Substitutions in a nanobody against a bacterial PqqD family protein

The target is a bacterial PqqD family protein: MHEEDNLNLHPDILFRAVPPEGVLVDQRVPSVMVVNATGLRMLEMIREKGSRKAVILALADEYEALAETISADVDAFLDDLRSRDMLS

The starting binder is a nanobody, numbered sequentially along its chain: EVQLVESGGGLVQPGRSLTLSCAASGFTVGLHRITWYRQAPGKQRELVAFIDAGGTNYADSVKGRFTISRDNAKNSIYLQMNSLRPEDTALYYCAAQRMWFDDDSDEPDYWGQGTQVTVSS

Folding the sequences together gives this model.
């Protein structure tokens, strides 16, 4: 398994469901933001799966989408997290 | 590559119906906010309707007449337009944006080229 396939949220990034949305806390700033249901689902999958490939496969199944299409969406989400320094 | 392709426009009489389609490729419609906009010549572009993870929203001028819907299997968004009026005449186009965090930009990331709707006797 390639090193870049591993996914870990920064340990100071906390989130939890406040259905149908979620709340994300960045303890470093500090800041609090609302994450929508889709973003919450992606954060949950990252925490649960720990792997880019596994996240893509799970979301492709859940959204009835091709893995190649979902991979573009997952990478966009990961880039957003990276731009915020939220991945470790 | 990302594409949004609108179809279904045409010339129709007042009171009739049309269904617009927006077919997406390169991204998953279910993970984005998809918005129908319209723009008549010489007027500002206006939001008609959007659909995202939180549901649907409509401009007041179209509530009760237009319905936005999503088909995940076809990666497509539809706009059902009933009881069309001459003032609905415009270029209609779809746009997509990420809406994961509440500090994300309100500007769409991707735009379609549009499909013309003309409501005239």
């Amino acid at each position: 398994m390639h090193e870049e396939d591993n996914l870990n949220l920064h340990p100071d990034i906390l989130f939890r469901a406040v259905p149908p949305e979620g709340v994300l806390v960045d303890q470093r700033v500090p800041s609090v933001m609302v994450v929508n249901a889709t973003g919450l689902r992606m954060l949950e999958m990252i925490r649960e799966k720990g792997s880019r490939k596994a996240v893509i496969l799970a979301l492709a199944d859940e959204y009835e989408a091709l893995a190649e299409t979902i991979s573009a969406d997952v990478d966009a989400f990961l880039d957003d997290l990276r731009s915020r320094d939220m991945l470790s | 590559e990302v594409q949004l392709v609108e179809s279904g426009g045409g010339l129709v009489q007042p009171g009739r119906s049309l269904t617009l389609s927006c077919a997406a490729s390169g991204f998953t419609v279910g993970l984005h906010r998809i918005t129908w906009y319209r723009q008549a010549p010489g007027k500002q572009r206006e939001l008609v309707a959007f659909i995202d993870a939180g549901g649907t929203n409509y401009a007041d001028s179209v509530k009760g007449r237009f319905t936005i819907s999503r088909d995940n299997a076809k990666n497509s968004i539809y706009l059902q337009m009933n009881s069309l009026r001459p003032e609905d005449t415009a270029l209609y186009y779809c746009a997509a944006q990420r809406m994961w965090f509440d500090d994300d930009s309100d500007e769409p990331d991707y735009w379609g080229q549009g499909t013309q709707v003309t409501v005239s006797s």

All structures and effects on binding here are computed estimates, and none has been tested by experiment.

The first mutant is Met99→Asp, in the binder's CDR3 loop, where the methionine backbone hydrogen-bonds to target Asn36. After this substitution, the predicted affinity is higher. Aspartate keeps that bond and adds one through its side chain, probably securing the loop against Asn36. This mutant becomes the reference, the design on which substitutions are made and judged.

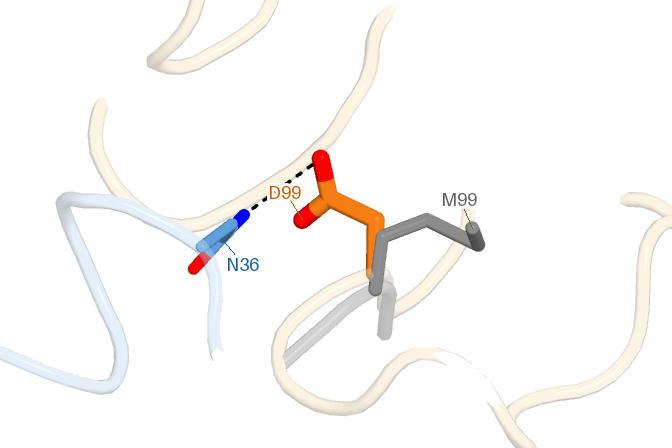
Met99→Asp beside target Asn36, with the old side chain gray, the new one orange and the target blue. Each close-up shows one of several predicted models, with close polar atoms joined by dashes; a bond that most other predictions lack is treated as absent in the text.

Phe101→Trp + Asp102→Ala alters a ring lying against target Met33, Val35, Phe77, Asp80 and Arg84, and an aspartate touching Met33 and Val34. The pair leaves the nanobody a weaker predicted binder. Tryptophan reaches target Leu24 and Leu81 but leaves Phe77, while alanine loses the side-chain hydrogen bond to Val34. Either loss could matter.

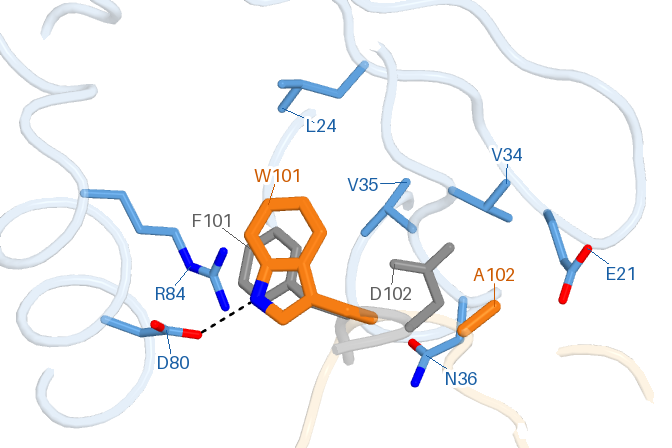
Phe101→Trp + Asp102→Ala near target Leu24, Val34 and Asp80.

Phe101→Trp alone replaces the same ring, and renders the binder less potent at binding in the model. The indole hydrogen-bonds to target Asp80, but contact with Phe77 goes, as does binder Asp102's side-chain bond to target Val34. In this setting the larger ring may disturb its neighbor.

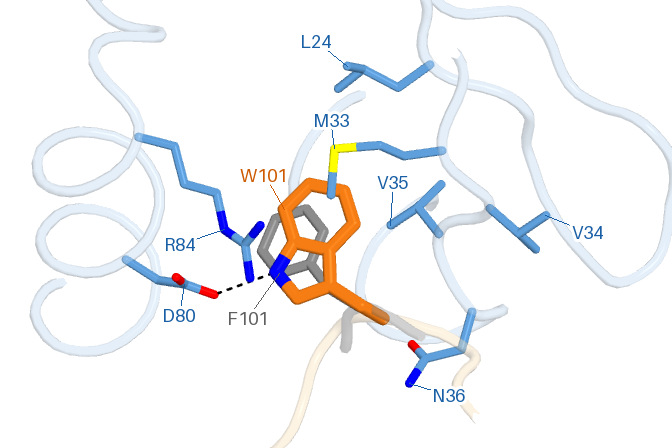
Phe101→Trp near target Leu24, Val34 and Asp80.

Trp100→Leu + Asp102→Ile replaces a tryptophan nestled among target Thr38, Gly39, Met42, Ala76 and Phe77, and the aspartate beside Val34. Afterward, the computed affinity is about the same. Both positions keep their backbone hydrogen bonds, to target Asn36 and Val34, and aliphatic packing apparently makes up for what is lost. The reference stays.

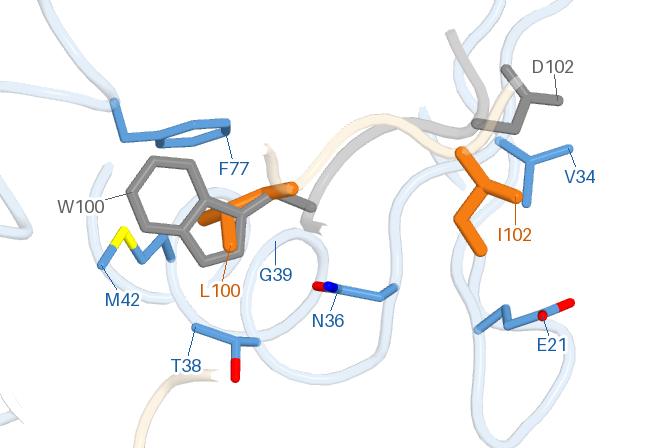
Trp100→Leu + Asp102→Ile near target Val34, Asn36 and Phe77.

Phe27→Ile changes a CDR1 residue that only grazes target Thr69 and Asp73. It leaves the nanobody about as good a predicted binder, and is not kept. Isoleucine is equally peripheral, which probably explains the tolerance.

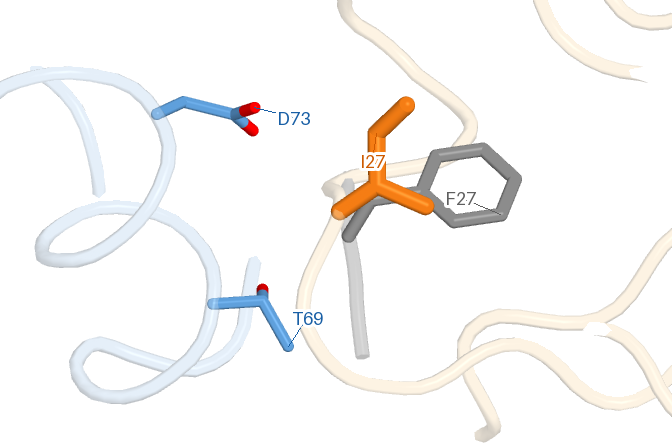
Phe27→Ile near target Thr69 and Asp73.

In Gly30→Leu + Phe101→Tyr, the glycine skims target Thr38 and Tyr63, and the phenylalanine spans Met33 to Phe77. The pair is predicted to render the binder less potent at binding. Leucine meets Tyr63, but binder Leu31 loses it. Tyrosine bonds to target Asp80 but leaves Phe77. The new contacts may not repay the old.

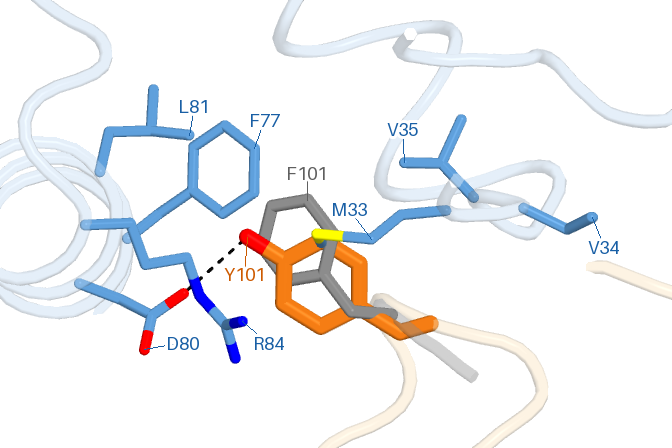
Phe101→Tyr near target Met33, Phe77 and Asp80.

Phe27→Tyr + Asp103→Ala changes the peripheral ring and an aspartate salt-bridged to target Arg84. After these substitutions, the modeled affinity is much lower. Neither new residue holds a lasting contact with the target. The missing bridge is a plausible cause, although its effect is not isolated.

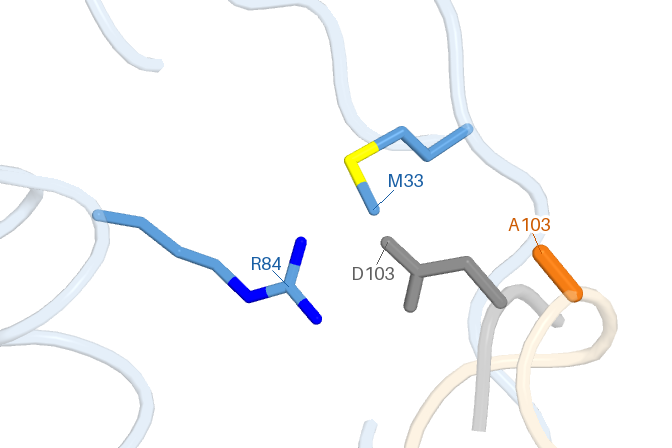
Asp103→Ala near target Met33 and Arg84.

Gly54→Glu + Phe101→Trp changes a CDR2 glycine with no stable contact, along with the ring beside target Phe77. The pair leaves the nanobody a stronger predicted binder. Glutamate rests against target Pro20, while tryptophan reaches Leu24 and Leu81 and bonds to Asp80. Since tryptophan alone is unfavorable, Glu54 makes the difference, perhaps by adjusting how the binder sits. Both enter the reference.

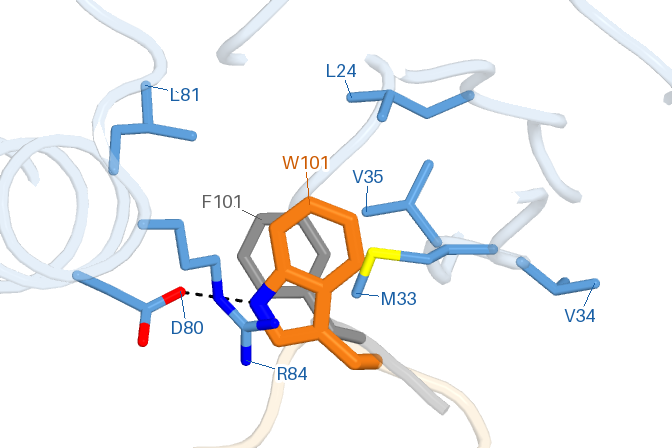
Phe101→Trp near target Leu24, Asp80 and Leu81.

Leu31→Val + Arg98→Ile replaces a leucine touching target Thr38, Tyr63, Ile70 and Asp73, and an arginine salt-bridged to Asp73. This renders the binder less potent in predicted binding. Valine falls short of Ile70 and Asp73, and isoleucine cannot form the bridge, suggesting a looser hold on that helix.

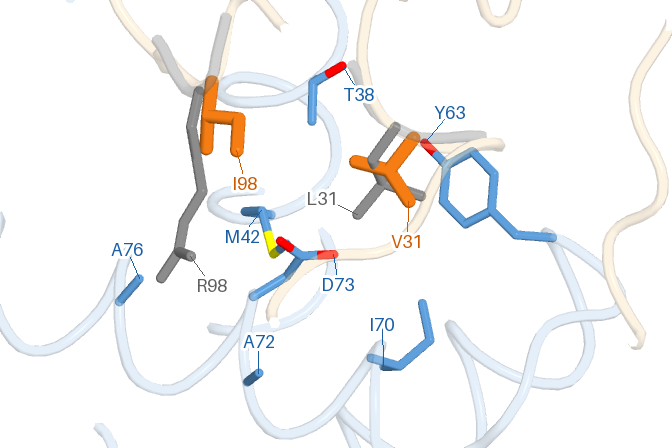
Leu31→Val + Arg98→Ile near target Tyr63, Ile70 and Asp73.

Phe27→Trp + Trp100→Arg alters the peripheral ring and the tryptophan against target Thr38, Gly39, Ala76 and Phe77. Afterward, the expected affinity is far lower. Binder Trp27 stays marginal, while arginine loses Thr38 and Ala76. A charge in this largely nonpolar pocket is the likelier problem.

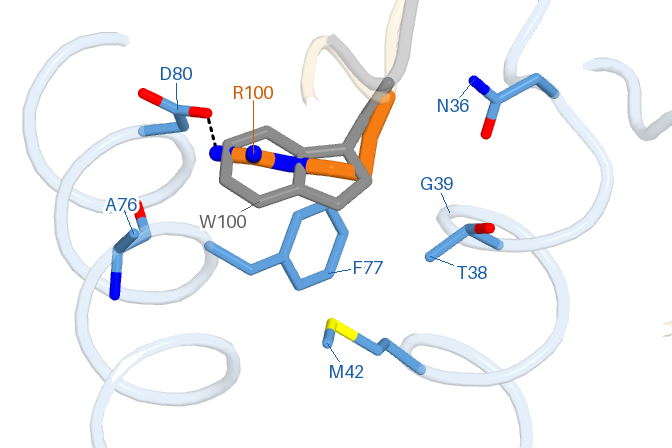
Trp100→Arg near target Thr38, Ala76 and Phe77.

Leu31→Tyr enlarges the residue between target Thr38, Tyr63 and Ile70. It leaves the nanobody a weaker binder in the model. Tyrosine reaches target Met42 and bonds to Asp73 but loses Ile70, and binder Thr28 loses its bonds to target Thr69 and Ile70. The bulky ring may displace CDR1.

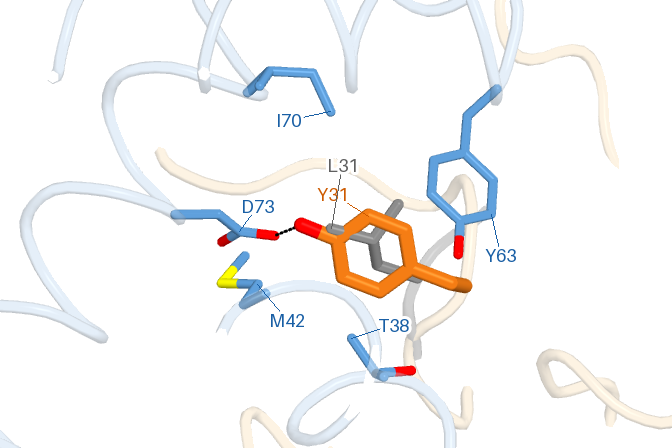
Leu31→Tyr near target Met42, Ile70 and Asp73.

Leu31→Asn + Trp100→Met replaces both hydrophobic residues flanking target Thr38. The pair is predicted to render the binder far less potent at binding. The binder cannot be placed reliably, so there are no contacts to interpret. Reducing nonpolar surface at both sites may be too costly.

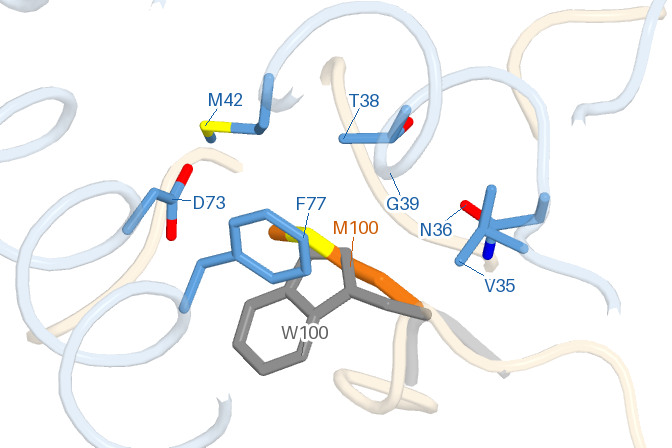
Trp100→Met near target Thr38, Met42 and Phe77.

Trp101→Tyr replaces an indole that touches target Leu24, Met33, Val35, Leu81 and Arg84 and bonds to Asp80. After this change, the predicted affinity is about the same. Tyrosine gives up both leucines but hydrogen-bonds to Asp80 and Arg84, apparently an even trade. The reference keeps tryptophan.

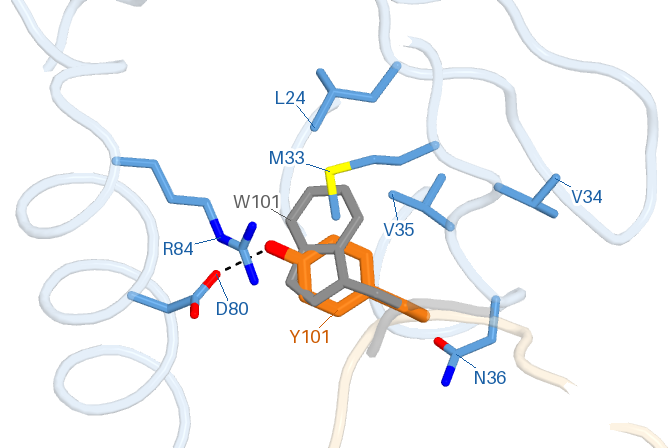
Trp101→Tyr near target Leu24, Asp80 and Arg84.

Leu31→Thr shortens the side chain that reaches target Ile70. It leaves the nanobody a roughly equal binder by prediction, and is not kept. Threonine still touches target Thr38 and Tyr63, and its hydrogen bond to Asp73 may offset the lost packing.

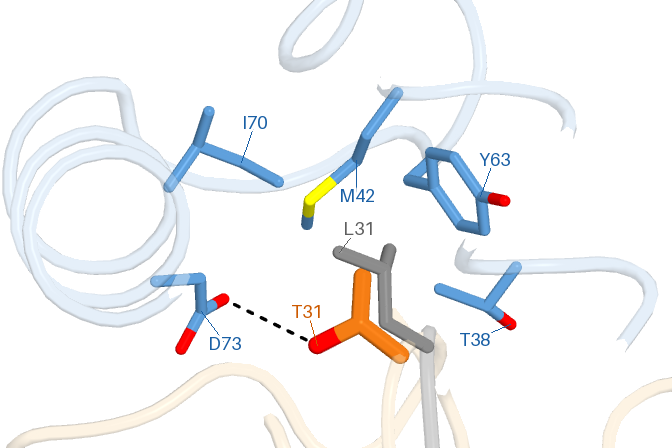
Leu31→Thr near target Thr38, Tyr63 and Asp73.

His32→Phe + Trp100→Phe replaces a histidine hydrogen-bonded to target Asp73 and the tryptophan between Gly39 and Phe77. The pair renders the binder more potent in computed binding and becomes the reference. Phe32 only brushes Asp73, while Phe100 exchanges target Ala76 for Met42. Binder Leu31 also reaches Met42, and binder Asp99 gains bonds to target Asn36 and Thr38. The smaller ring at 100 may seat the loop better, but neither substitution is tested alone.

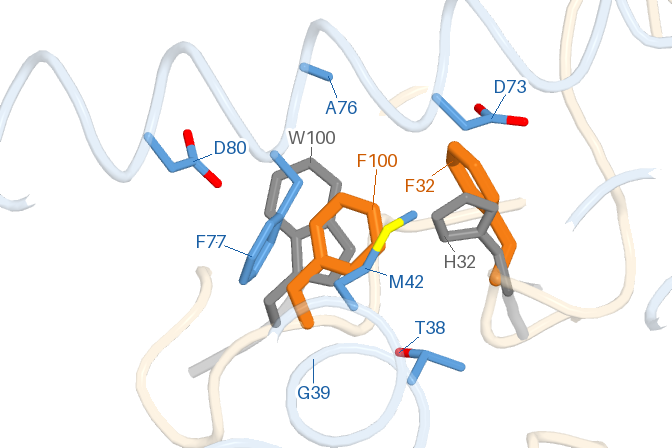
His32→Phe + Trp100→Phe near target Met42, Asp73 and Phe77.

Trp101→Phe + Asp102→Ser changes an indole now touching target Leu24, Val35, Phe77, Asp80, Leu81 and Arg84, and an aspartate near Val34 and Glu21. Afterward, the predicted affinity is much lower. Serine holds Val34 and removes the like-charge pairing with Glu21, whereas phenylalanine loses both leucines and the hydrogen bonds to target Asn36 and Asp80. The ring change therefore seems the likelier cause.

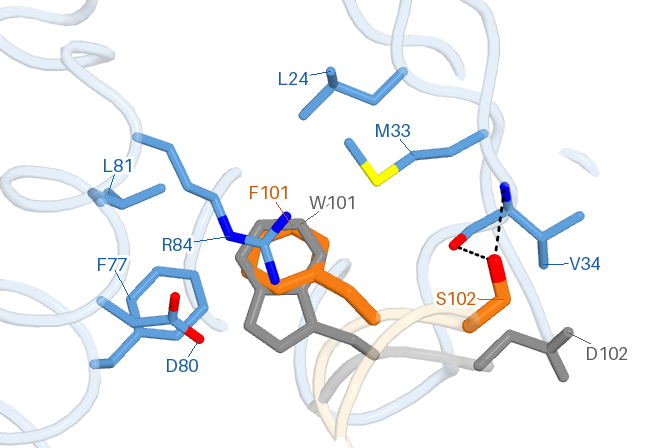
Trp101→Phe + Asp102→Ser near target Leu24, Val34, Asp80 and Leu81.

Phe100→Tyr + Trp101→Arg alters both rings that meet target Phe77. It leaves the nanobody a far weaker predicted binder. Tyrosine loses target Gly39 and Met42, and arginine rests only against Met33, with its charge near target Arg84. Lost packing and repulsion probably combine.

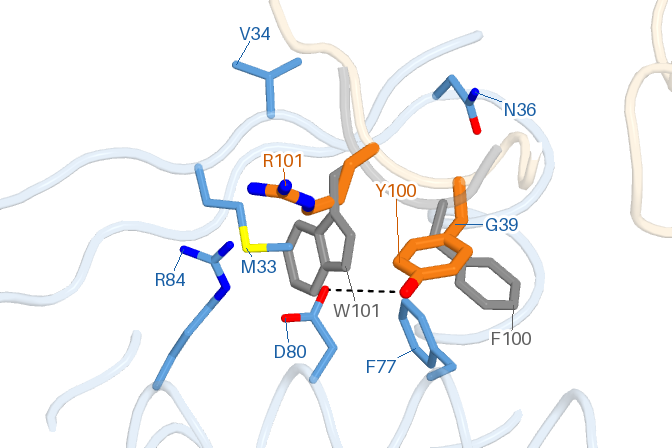
Phe100→Tyr + Trp101→Arg near target Met33, Phe77 and Arg84.

Trp101→His shrinks the ring that stretches from target Leu24 to Leu81. It renders the binder much less potent at binding in the model. Histidine touches only target Val34, the binder shifts, and its Phe100 loses the backbone bond to target Asn36. Histidine seems too small and polar to anchor the loop.

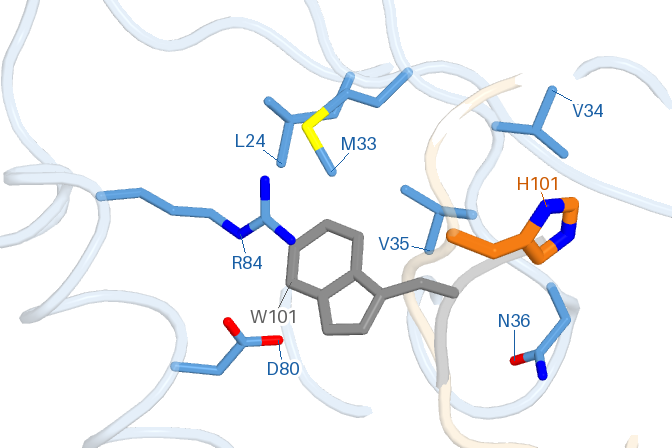
Trp101→His near target Leu24, Val34 and Asn36.

The best design carries His32→Phe + Gly54→Glu + Met99→Asp + Trp100→Phe + Phe101→Trp. Its interface is modeled with confidence, and it is predicted to bind far better than the starting nanobody: EVQLVESGGGLVQPGRSLTLSCAASGFTVGLFRITWYRQAPGKQRELVAFIDAEGTNYADSVKGRFTISRDNAKNSIYLQMNSLRPEDTALYYCAAQRDFWDDDSDEPDYWGQGTQVTVSS

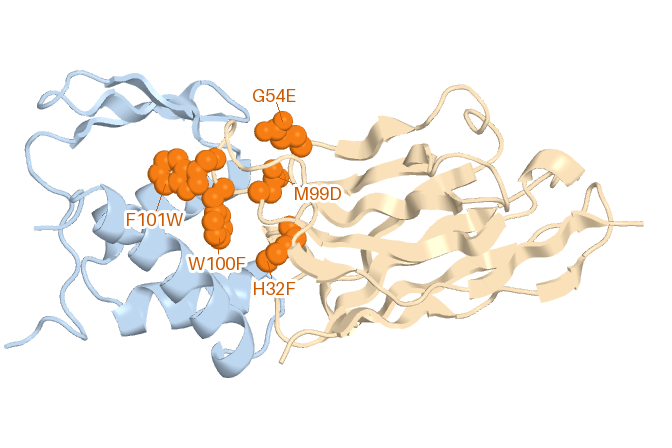
The final complex, with the target pale blue, the binder pale orange and the substituted side chains as orange spheres.

The predictions favor an interface built around binder positions 99 to 102, whose backbone hydrogen-bonds to target Val34, Asn36 and Thr38. Aspartate suits position 99, next to Asn36. Position 100 calls for a hydrophobic side chain against target Gly39, Met42 and Phe77, with phenylalanine in the best combination. Position 101 calls for a large aromatic ring between target Val35 and the helix bearing Asp80 and Arg84. Which ring depends on context: tryptophan is unfavorable before Glu54 is present and favorable together with it, and tyrosine matches it in one such setting.

Around this core, the predictions favor binder Glu54 against target Pro20, binder Thr28 bonded to target Asp73, and leucine or threonine at binder position 31. They disfavor tyrosine at 31 and histidine at 101. On the less direct evidence of paired substitutions, they also argue against arginine at 100 or 101, and against removing the charges of binder Arg98 and Asp103.